Nanobody mutations against a glyoxalase-family protein

The starting design is a nanobody whose three CDR loops all rest on the target, a glyoxalase/bleomycin resistance protein/dioxygenase from Gammaproteobacteria. Every structure and binding effect described here is computed, not measured.

Target sequence: MPAKGIHHIGLTVNNWAVSAPFYKTLAAALGASPFIENEGAPHRRENGNVIIFAGPDFMFSVWEAFEENKSNQFKDYNVGLHHFAFNAVSREAVNELYEQMKAIGAEIVDAPQEYDYVPGYYAVFFRDPDGLRIEYAYVPG

Starting nanobody: QVQLQESGGGLVQAGGSLRLSCAVSGITSRLYVTYWYRQAPGKQRELVAIINGAGFALYADSAKGRFTISRDNTKNTVYLQMDNLKPEDTAVYYCNAFYLLKDYWGQGTQVTVSS

Here is the predicted structure of the unmutated complex.
Amino acid sequence: MPAKGIHHIGLTVNNWAVSAPFYKTLAAALGASPFIENEGAPHRRENGNVIIFAGPDFMFSVWEAFEENKSNQFKDYNVGLHHFAFNAVSREAVNELYEQMKAIGAEIVDAPQEYDYVPGYYAVFFRDPDGLRIEYAYVPG
Amino acid sequence: QVQLQESGGGLVQAGGSLRLSCAVSGITSRLYVTYWYRQAPGKQRELVAIINGAGFALYADSAKGRFTISRDNTKNTVYLQMDNLKPEDTAVYYCNAFYLLKDYWGQGTQVTVSS
């Protein structure tokens, strides 16, 4: 039996005051909500904040970096995560998220456009406050 | 200007029901997340329920099975249906909306459940 997809991704973020509202805004546009926020019990034992976002079919979480690890920075093409993408239900969903990201001043890497990976592949790329590349992609069919 | 106005609170006997409303004005997008919180005297404010723009709802344990959060996007209003009310549900109930990096709060509505 094939996998149904990626169930969730956990991310570590640097500046909580900036990144938490960013990801709450992104989650709202994706149809997800904070399931556990800040006082989510065992996660707080690492002296940092956490939000776990839950949608109907996916989850993701953001975790505050430990102070001693905040000198680490995302850089394109470092070994590790290159980018990740959420699956959009339509081209209109991609455009709507793009407008939300612009409204909050997020760095846009590529405005919504088609890509040649498969016919009708339509995506937007932007960055989180730490420079992590995020994609929102609609794939027909 | 974003404004939230709660209504529907009042005095009710144990076992009764109330429906709270949170009218949201000043947000033209459906992509805001709405929370109901409550705060009893001398207690910390606690989450009751969450609903997002797609209608996906999450509930605190104290609310499961008795309370239902819902949303009417044409009226830009979020509801909390509270059934089988108990004296421990007595509190000021607040709605909150999160939209584009910011939280917005209503003034609260009092719910009092008599035994």
């Amino acid at each position: 039996m094939p996998a149904k997809g990626i169930h969730h991704i956990g991310l570590t973020v640097n500046n909580w005051a900036v990144s938490a509202p960013f990801y709450k805004t992104l989650a709202a546009a994706l149809g997800a909500s904070p399931f556990i926020e800040n006082e989510g019990a065992p996660h707080r034992r690492e002296n940092g904040n956490v939000i776990i976002f839950a949608g109907p079919d996916f989850m993701f979480s953001v975790w505050e970096a430990f102070e001693e690890n905040k000198s680490n920075q995302f850089k394109d093409y470092n070994v590790g995560l290159h980018h990740f993408a959420f699956n959009a239900v339509s081209r209109e969903a991609v455009n709507e998220l793009y407008e939300q990201m612009k409204a909050i001043g997020a760095e846009i890497v590529d405005a919504p456009q088609e890509y040649d990976y498969v016919p009708g592949y339509y995506a937007v790329f932007f960055r989180d406050p730490d420079g992590l590349r995020i994609e929102y992609a609609y794939v027909p069919g | 200007q974003v404004q939230l106005q709660e209504s529907g609170g009042g005095l009710v006997q144990a076992g009764g029901s109330l429906r709270l409303s949170c009218a949201v004005s000043g947000i033209t997008s459906r992509l805001y997340v709405t929370y109901w919180y409550r705060q009893a005297p001398g207690k910390q404010r606690e989450l009751v329920a969450i609903i997002n723009g797609a209608g996906f709802a999450l509930y605190a344990d104290s609310a499961k099975g008795r309370f239902t959060i819902s949303r009417d996007n044409t009226k830009n209003t979020v509801y909390l249906q509270m059934d089988n009310l108990k004296p421990e549900d007595t509190a000021v109930y607040y709605c909150n909306a999160f939209y584009l990096l910011k939280d917005y709060w209503g003034q609260g509505t009092q719910v009092t459940v008599s035994s």

Numbering runs sequentially along each chain. CDR1 and CDR3 lie mainly against the target's helices, where binder Arg30 forms a salt bridge with target Glu96. CDR2 covers the target's loops around Gly31 to Phe35 and Gly55 to Pro56. Mutations are always in the binder, and each variant is compared with the baseline, the best design so far.

Variant 1. In CDR3, Phe98 packs against target Pro21, Lys24 and Thr25, and Leu100 against target Ala103 and Ile104. What do F98Q and L100W do? Result: Predicted binding is greatly reduced, and no reliable pose emerges. Glutamine may cover the helix poorly, or tryptophan may crowd its site.

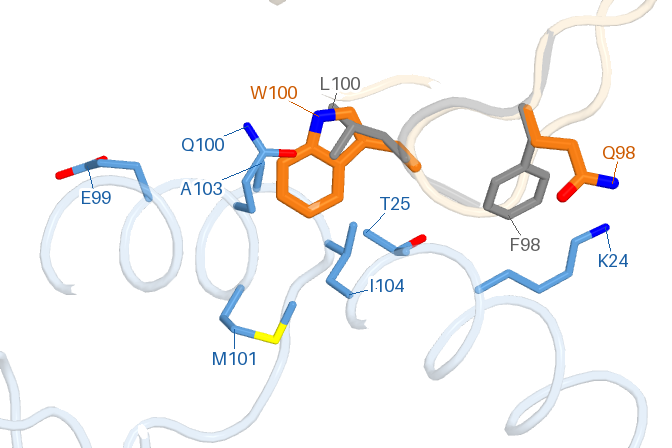
F98Q and L100W, laid onto the baseline pose near target Lys24, Thr25, Ala103 and Ile104, with old side chains gray, new ones orange and target residues blue. Here and below, any dashes link polar atoms that lie close in one sampled model; the text follows the consensus of the predictions, so the two can differ.

Variant 2. Phe56 in CDR2 covers target Ala54, Gly55 and Pro56. Leu101 in CDR3 touches target Pro21 and Ile104, and its backbone hydrogen-bonds to target Thr25. How does F56L with L101Y fare? Result: The modelled interface deteriorates sharply, leaving the binder's placement uncertain. Losing a flat ring at 56 or adding one at 101 could spoil the fit.

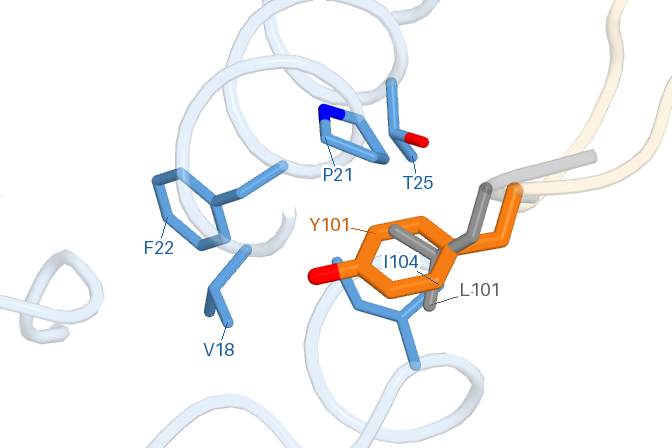
L101Y beside target Pro21, Phe22, Thr25 and Ile104.

Variant 3. Ile50 in CDR2 only grazes target Ser33 and Pro34, while Phe56 covers target Ala54 to Pro56. What follows from I50G and F56M? Result: This variant is far less likely to bind, by the model. Gly50 makes no lasting contact, Met56 misses target Ala54, and the Arg30 salt bridge disappears. Despite some new packing nearby, the binder seems to shift unfavorably.

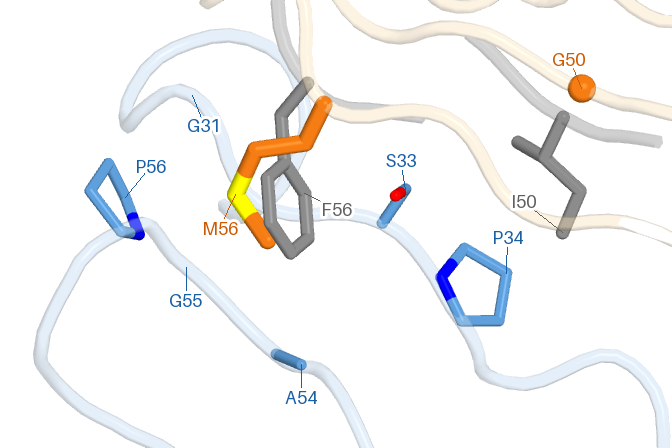
I50G and F56M near target Ser33, Pro34, Gly55 and Pro56.

Variant 4. Ile50 skims target Ser33 and Pro34, and Leu101 meets target Pro21, Thr25 and Ile104. What about I50V with L101N? Result: Predicted binding is improved, and this becomes the baseline. Val50 packs on target Pro34. Asn101 keeps leucine's contacts and adds a side-chain hydrogen bond to target Thr25. An amide plausibly suits that hydroxyl, though either mutation may contribute.

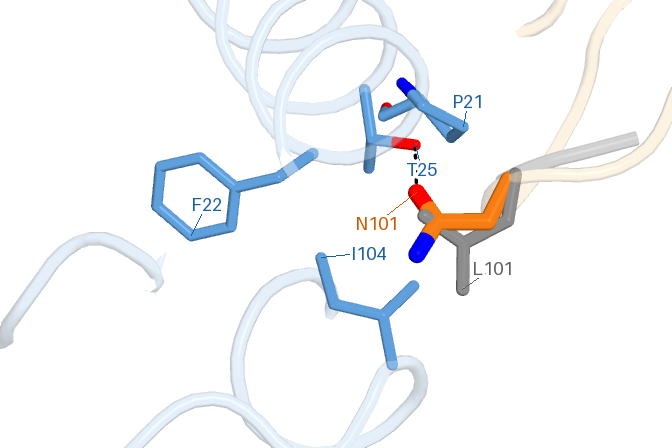
L101N among target Pro21, Phe22, Thr25 and Ile104.

Variant 5. Tyr35 in CDR1 rests on target Pro34, and Leu58 in CDR2 on target Ser33 and Phe35. What is the effect of Y35E and L58G? Result: The pair is expected to hurt badly. Glu35 scarcely reaches target Pro34, and Gly58 only brushes target Ile36. Both probably leave this nonpolar stretch less covered.

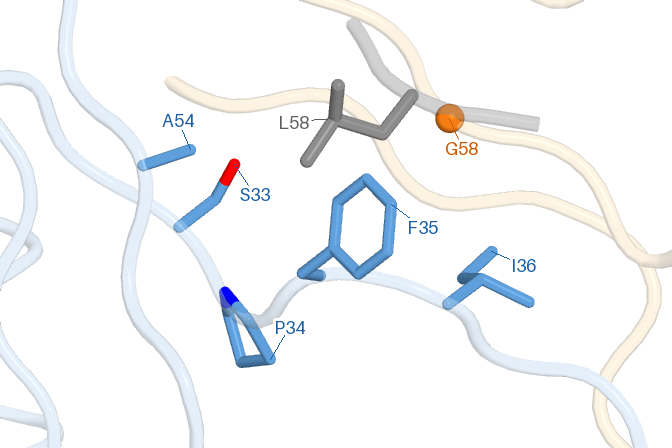
L58G beside target Ser33, Phe35 and Ile36.

Variant 6. Leu31 in CDR1 touches target Ala29, Glu96 and Gln100, Val50 touches target Pro34, and Leu58 touches target Ser33 and Phe35. How do L31S, V50I and L58S perform? Result: The modelled interface improves, making this the baseline, with isoleucine restored at 50. Ser31 hydrogen-bonds to target Gln100, and Ile50 packs on target Pro34 and Ile36. Ser58 keeps contact with target Phe35 and bonds to the backbone of target Ile36. A small hydroxyl-bearing residue may let CDR2 settle closer, but the mutations share the credit.

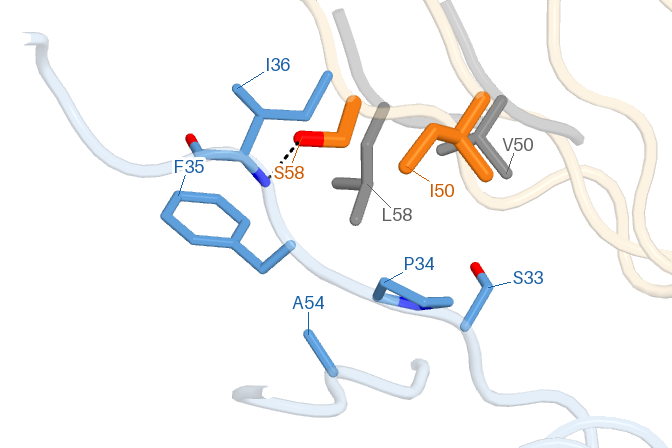
L58S and V50I along target Pro34, Phe35 and Ile36.

Variant 7. Ile50 and Ser58 together hold target Pro34, Phe35 and Ile36. What happens with I50H and S58F? Result: Predicted binding is reduced. His50 gains a hydrogen bond to the backbone of target Pro34, and Phe58 packs on target Phe35, but both lose target Ile36, as does framework Leu47. The rings may hold the loop away.

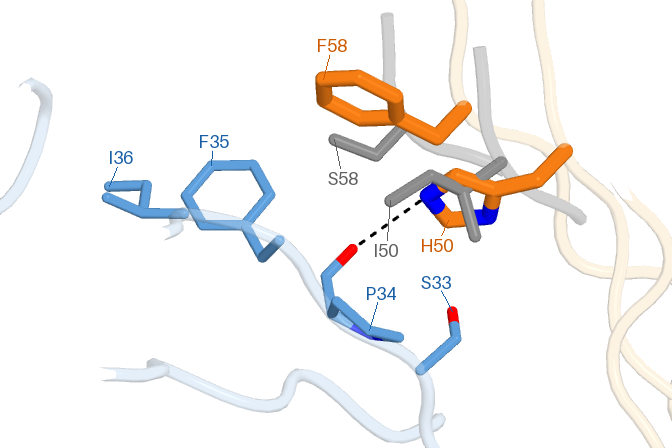
S58F and I50H beside target Pro34, Phe35 and Ile36.

Variant 8. Binder Gly55 and Ala57, in CDR2, have no stable contact with the target. What do G55D and A57P bring? Result: The variant is more likely to bind, by the model, and becomes the baseline. Neither new residue holds the target, so direct contacts do not explain the gain. Binder Asn52 now packs on target Gly31 and binder Ala54 on target Pro56, while Ser31 loses its hydrogen bond. Proline restricts the backbone and might steady CDR2.

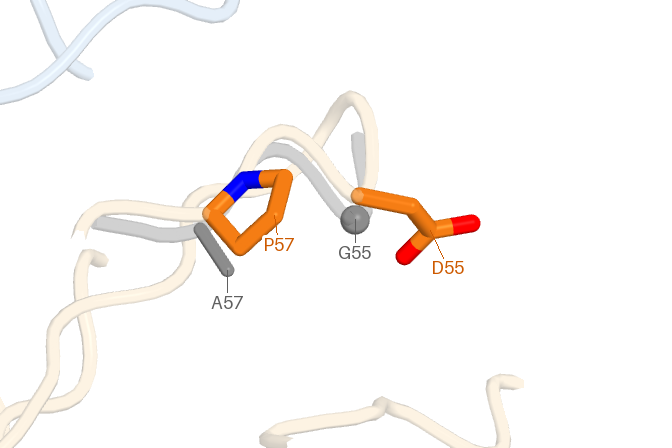
G55D and A57P, with no target residue close enough to be drawn.

Variant 9. Tyr59 in CDR2 lightly touches target Ile36, and Phe98 lies on target Pro21, Lys24 and Thr25. How does Y59N with F98L compare? Result: The modelled interface deteriorates severely, with no dependable pose. Phe98 has the broader contact, so its loss is the likelier cause, although Tyr59 may support the fold.

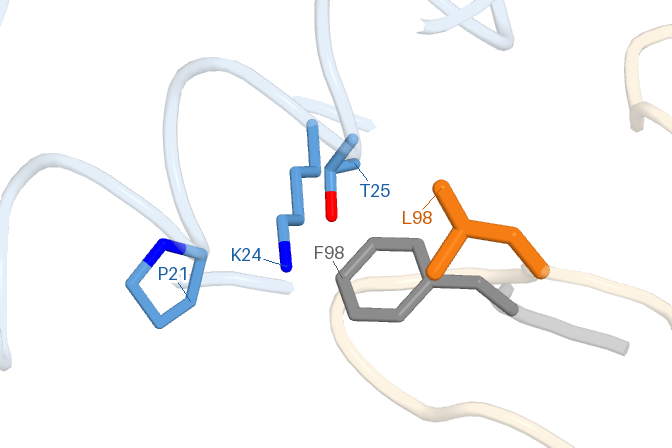
F98L against target Pro21, Lys24 and Thr25.

Variant 10. Asn52 in CDR2 packs along target Gly31 to Ser33, hydrogen-bonding to the Gly31 backbone and to Ser33. Phe98 covers target Pro21, Lys24 and Thr25. What comes of N52A and F98W? Result: Predicted binding is heavily reduced, and the model cannot place the binder confidently. Alanine cannot make asparagine's side-chain bonds, and tryptophan may be too large.

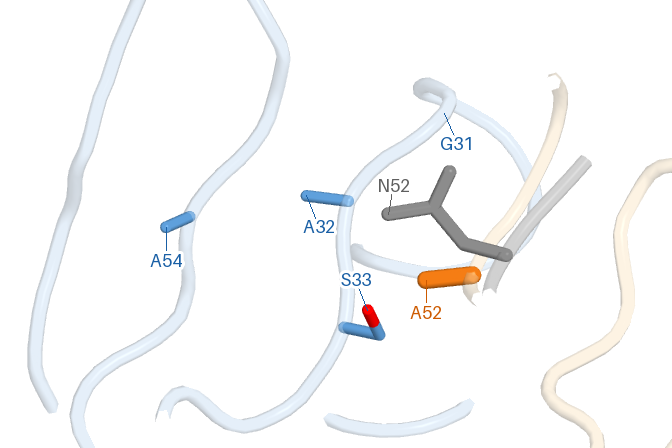
N52A, laid onto the baseline pose near target Gly31, Ala32 and Ser33.

Variant 11. In CDR1, Ser31 grazes target Ala28, Ala29, Glu96 and Gln100, Val33 packs on target Ala28 and Ser33, and Tyr35 on target Pro34. What do S31T, V33A and Y35L do? Result: Together they are expected to hurt greatly. Thr31 gains hydrogen bonds to target Glu96 and Gln100, but Ala33 hardly meets target Ala28 and Leu35 loses its contact. The lost packing apparently outweighs the new bonds.

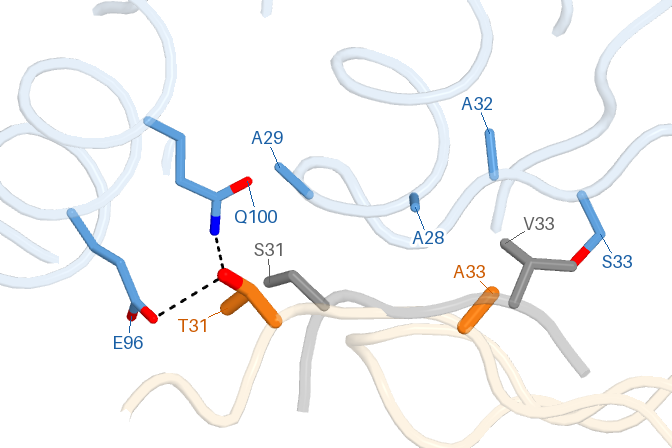
S31T and V33A near target Ala28, Ala29, Glu96 and Gln100.

Variant 12. Ser29 in CDR1 hydrogen-bonds to target Glu96, and Leu100 packs on target Gln100 and Ile104. How do S29N and L100Y fare? Result: This variant is less likely to bind, by the model. Tyr100 adds contact with target Ala103, while Asn29 gives up the bond to target Glu96. That loss may matter, though new hydrogen bonds elsewhere leave the cause unclear.

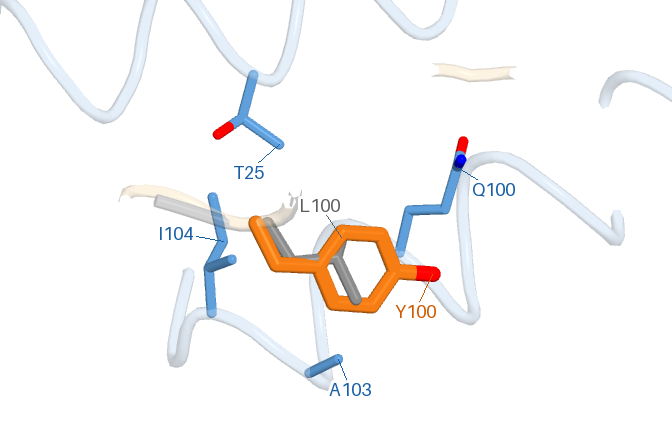
L100Y beside target Gln100, Ala103 and Ile104.

Variant 13. Phe56 spans target Ala54 to Pro56, and Leu100 meets target Gln100 and Ile104. What about F56L with L100T? Result: The modelled interface deteriorates markedly. Leu56 no longer reaches target Ala54, and Thr100 loses target Ile104. Smaller side chains probably underfill both sites.

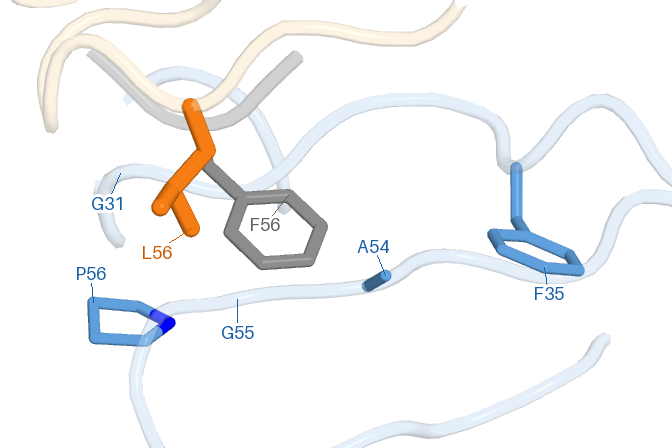
F56L over target Ala54, Gly55 and Pro56.

Variant 14. Ser58 bonds to the backbone of target Ile36, and Asn101 bonds to target Thr25 through both side chain and backbone. What follows from S58L and N101M? Result: Predicted binding is strongly reduced. Leu58 still packs on target Phe35 and Met101 adds target Phe22, but both side-chain hydrogen bonds vanish. Extra nonpolar bulk seems a poor substitute for them.

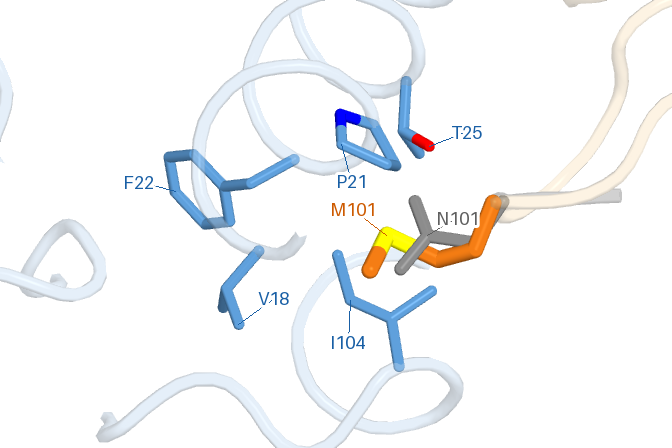
N101M among target Pro21, Phe22, Thr25 and Ile104.

Variant 15. Ser58 holds target Phe35 and Ile36, and Leu100 leans on target Gln100 and Ile104. What is the effect of S58G and L100G? Result: The variant is much less likely to bind, by the model. Both glycines make only glancing contact. Removing these side chains probably costs a hydrogen bond and packing, and may loosen both loops.

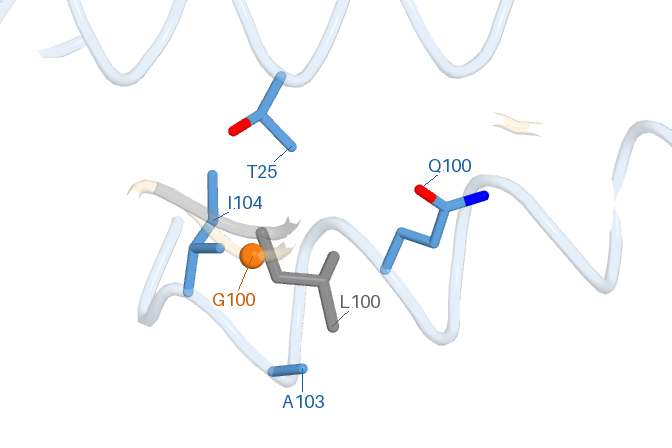
L100G near target Thr25, Gln100 and Ile104.

Variant 16. Ser29 bonds to target Glu96, and Asn52 to target Gly31 and Ser33. How does S29G with N52K perform? Result: The pair is expected to hurt severely, and no trustworthy pose is found. Glycine removes a hydroxyl, and a long, charged lysine may fit poorly where asparagine lies close to the target's backbone.

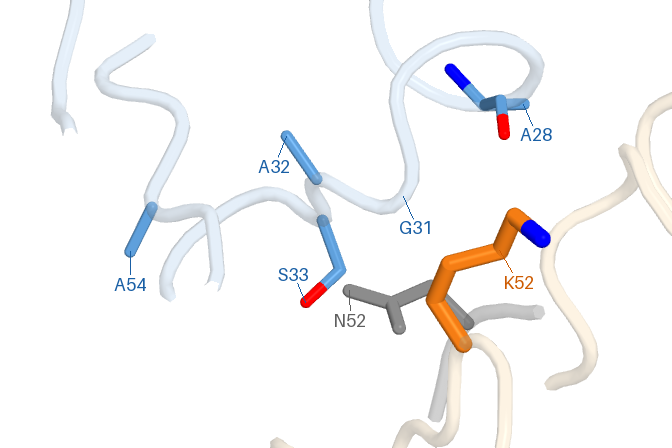
N52K beside target Gly31, Ala32 and Ser33.

Variant 17. Ile50 packs on target Pro34 and Ile36, and Leu100 on target Gln100 and Ile104. What do I50F and L100N bring? Result: Predicted binding is drastically reduced, with the pose left unresolved. Phenylalanine may crowd the loop, while polar asparagine may be a poor partner for target Ile104.

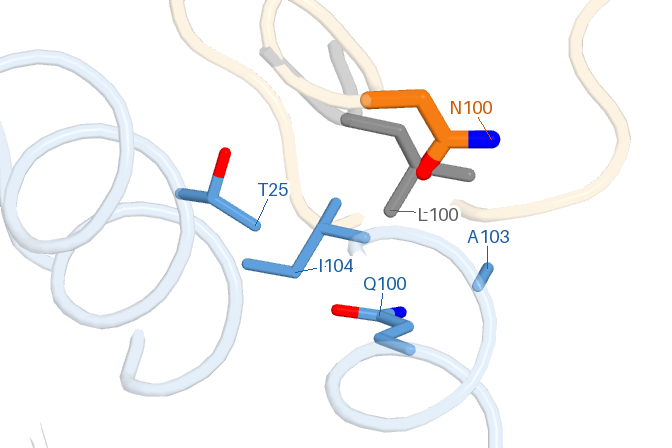
L100N, laid onto the baseline pose near target Gln100, Ala103 and Ile104.

Variant 18. Ser58 bonds to target Ile36, Leu100 packs on target Gln100 and Ile104, and Asn101 bonds to target Thr25. What happens with S58T, L100T and N101H? Result: The modelled interface deteriorates greatly. Thr58 packs but lacks serine's hydrogen bond, and Thr100 barely reaches the target. His101 keeps a side-chain bond to target Thr25 but loses the backbone one. Similar chemistry in a different shape seems insufficient.

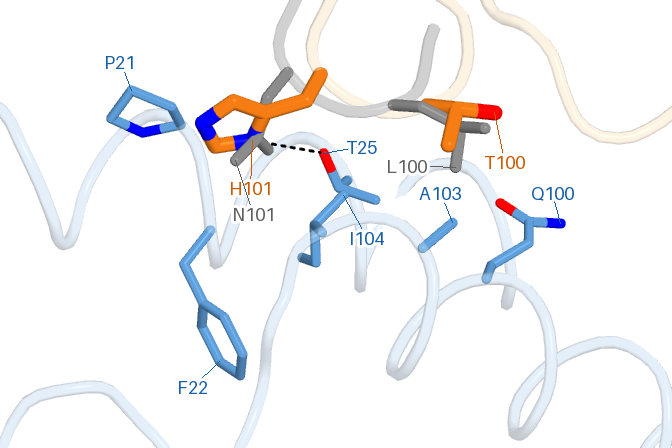
N101H and L100T near target Pro21, Thr25, Gln100 and Ile104.

The best design is variant 8, which carries L31S, G55D, A57P, L58S and L101N. Its modelled pose is confident, and its predicted binding is far better than the starting design's.

Final nanobody: QVQLQESGGGLVQAGGSLRLSCAVSGITSRSYVTYWYRQAPGKQRELVAIINGADFPSYADSAKGRFTISRDNTKNTVYLQMDNLKPEDTAVYYCNAFYLNKDYWGQGTQVTVSS

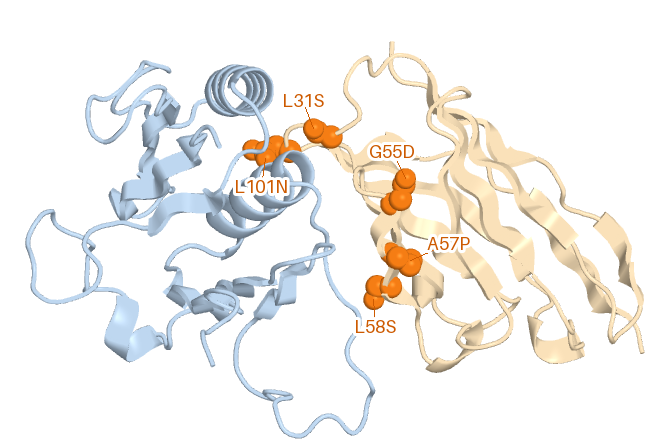
The final complex, with the target pale blue, the binder pale orange and side chains that differ from the start as orange spheres.

Because mutations came in groups, each position's preference is an inference. On the target's helices, the predictions favor binder Phe98 over Pro21, Lys24 and Thr25, a medium-sized hydrophobic residue like Leu100 against Ile104, and a compact amide, Asn101, bonding to Thr25. Binder Ser29 supplies a hydroxyl for target Glu96, and Val33 covers target Ala28.

Along the target's loops, they favor Asn52 bonding to target Gly31 and Ser33, aromatic Tyr35 on target Pro34, aliphatic Ile50 on target Pro34 and Ile36, and small Ser58 reaching the backbone of target Ile36. Binder Phe56 provides a flat cover for target Ala54 to Pro56, flanked by Asp55 and Pro57, which may shape CDR2.

The predictions argue against replacing Tyr35, Asn52, Phe56 or Phe98, shrinking Leu100, putting rings at 50, 58 or 101, or stripping contact residues to glycine. Added hydrogen bonds appear to pay only when the surrounding packing survives.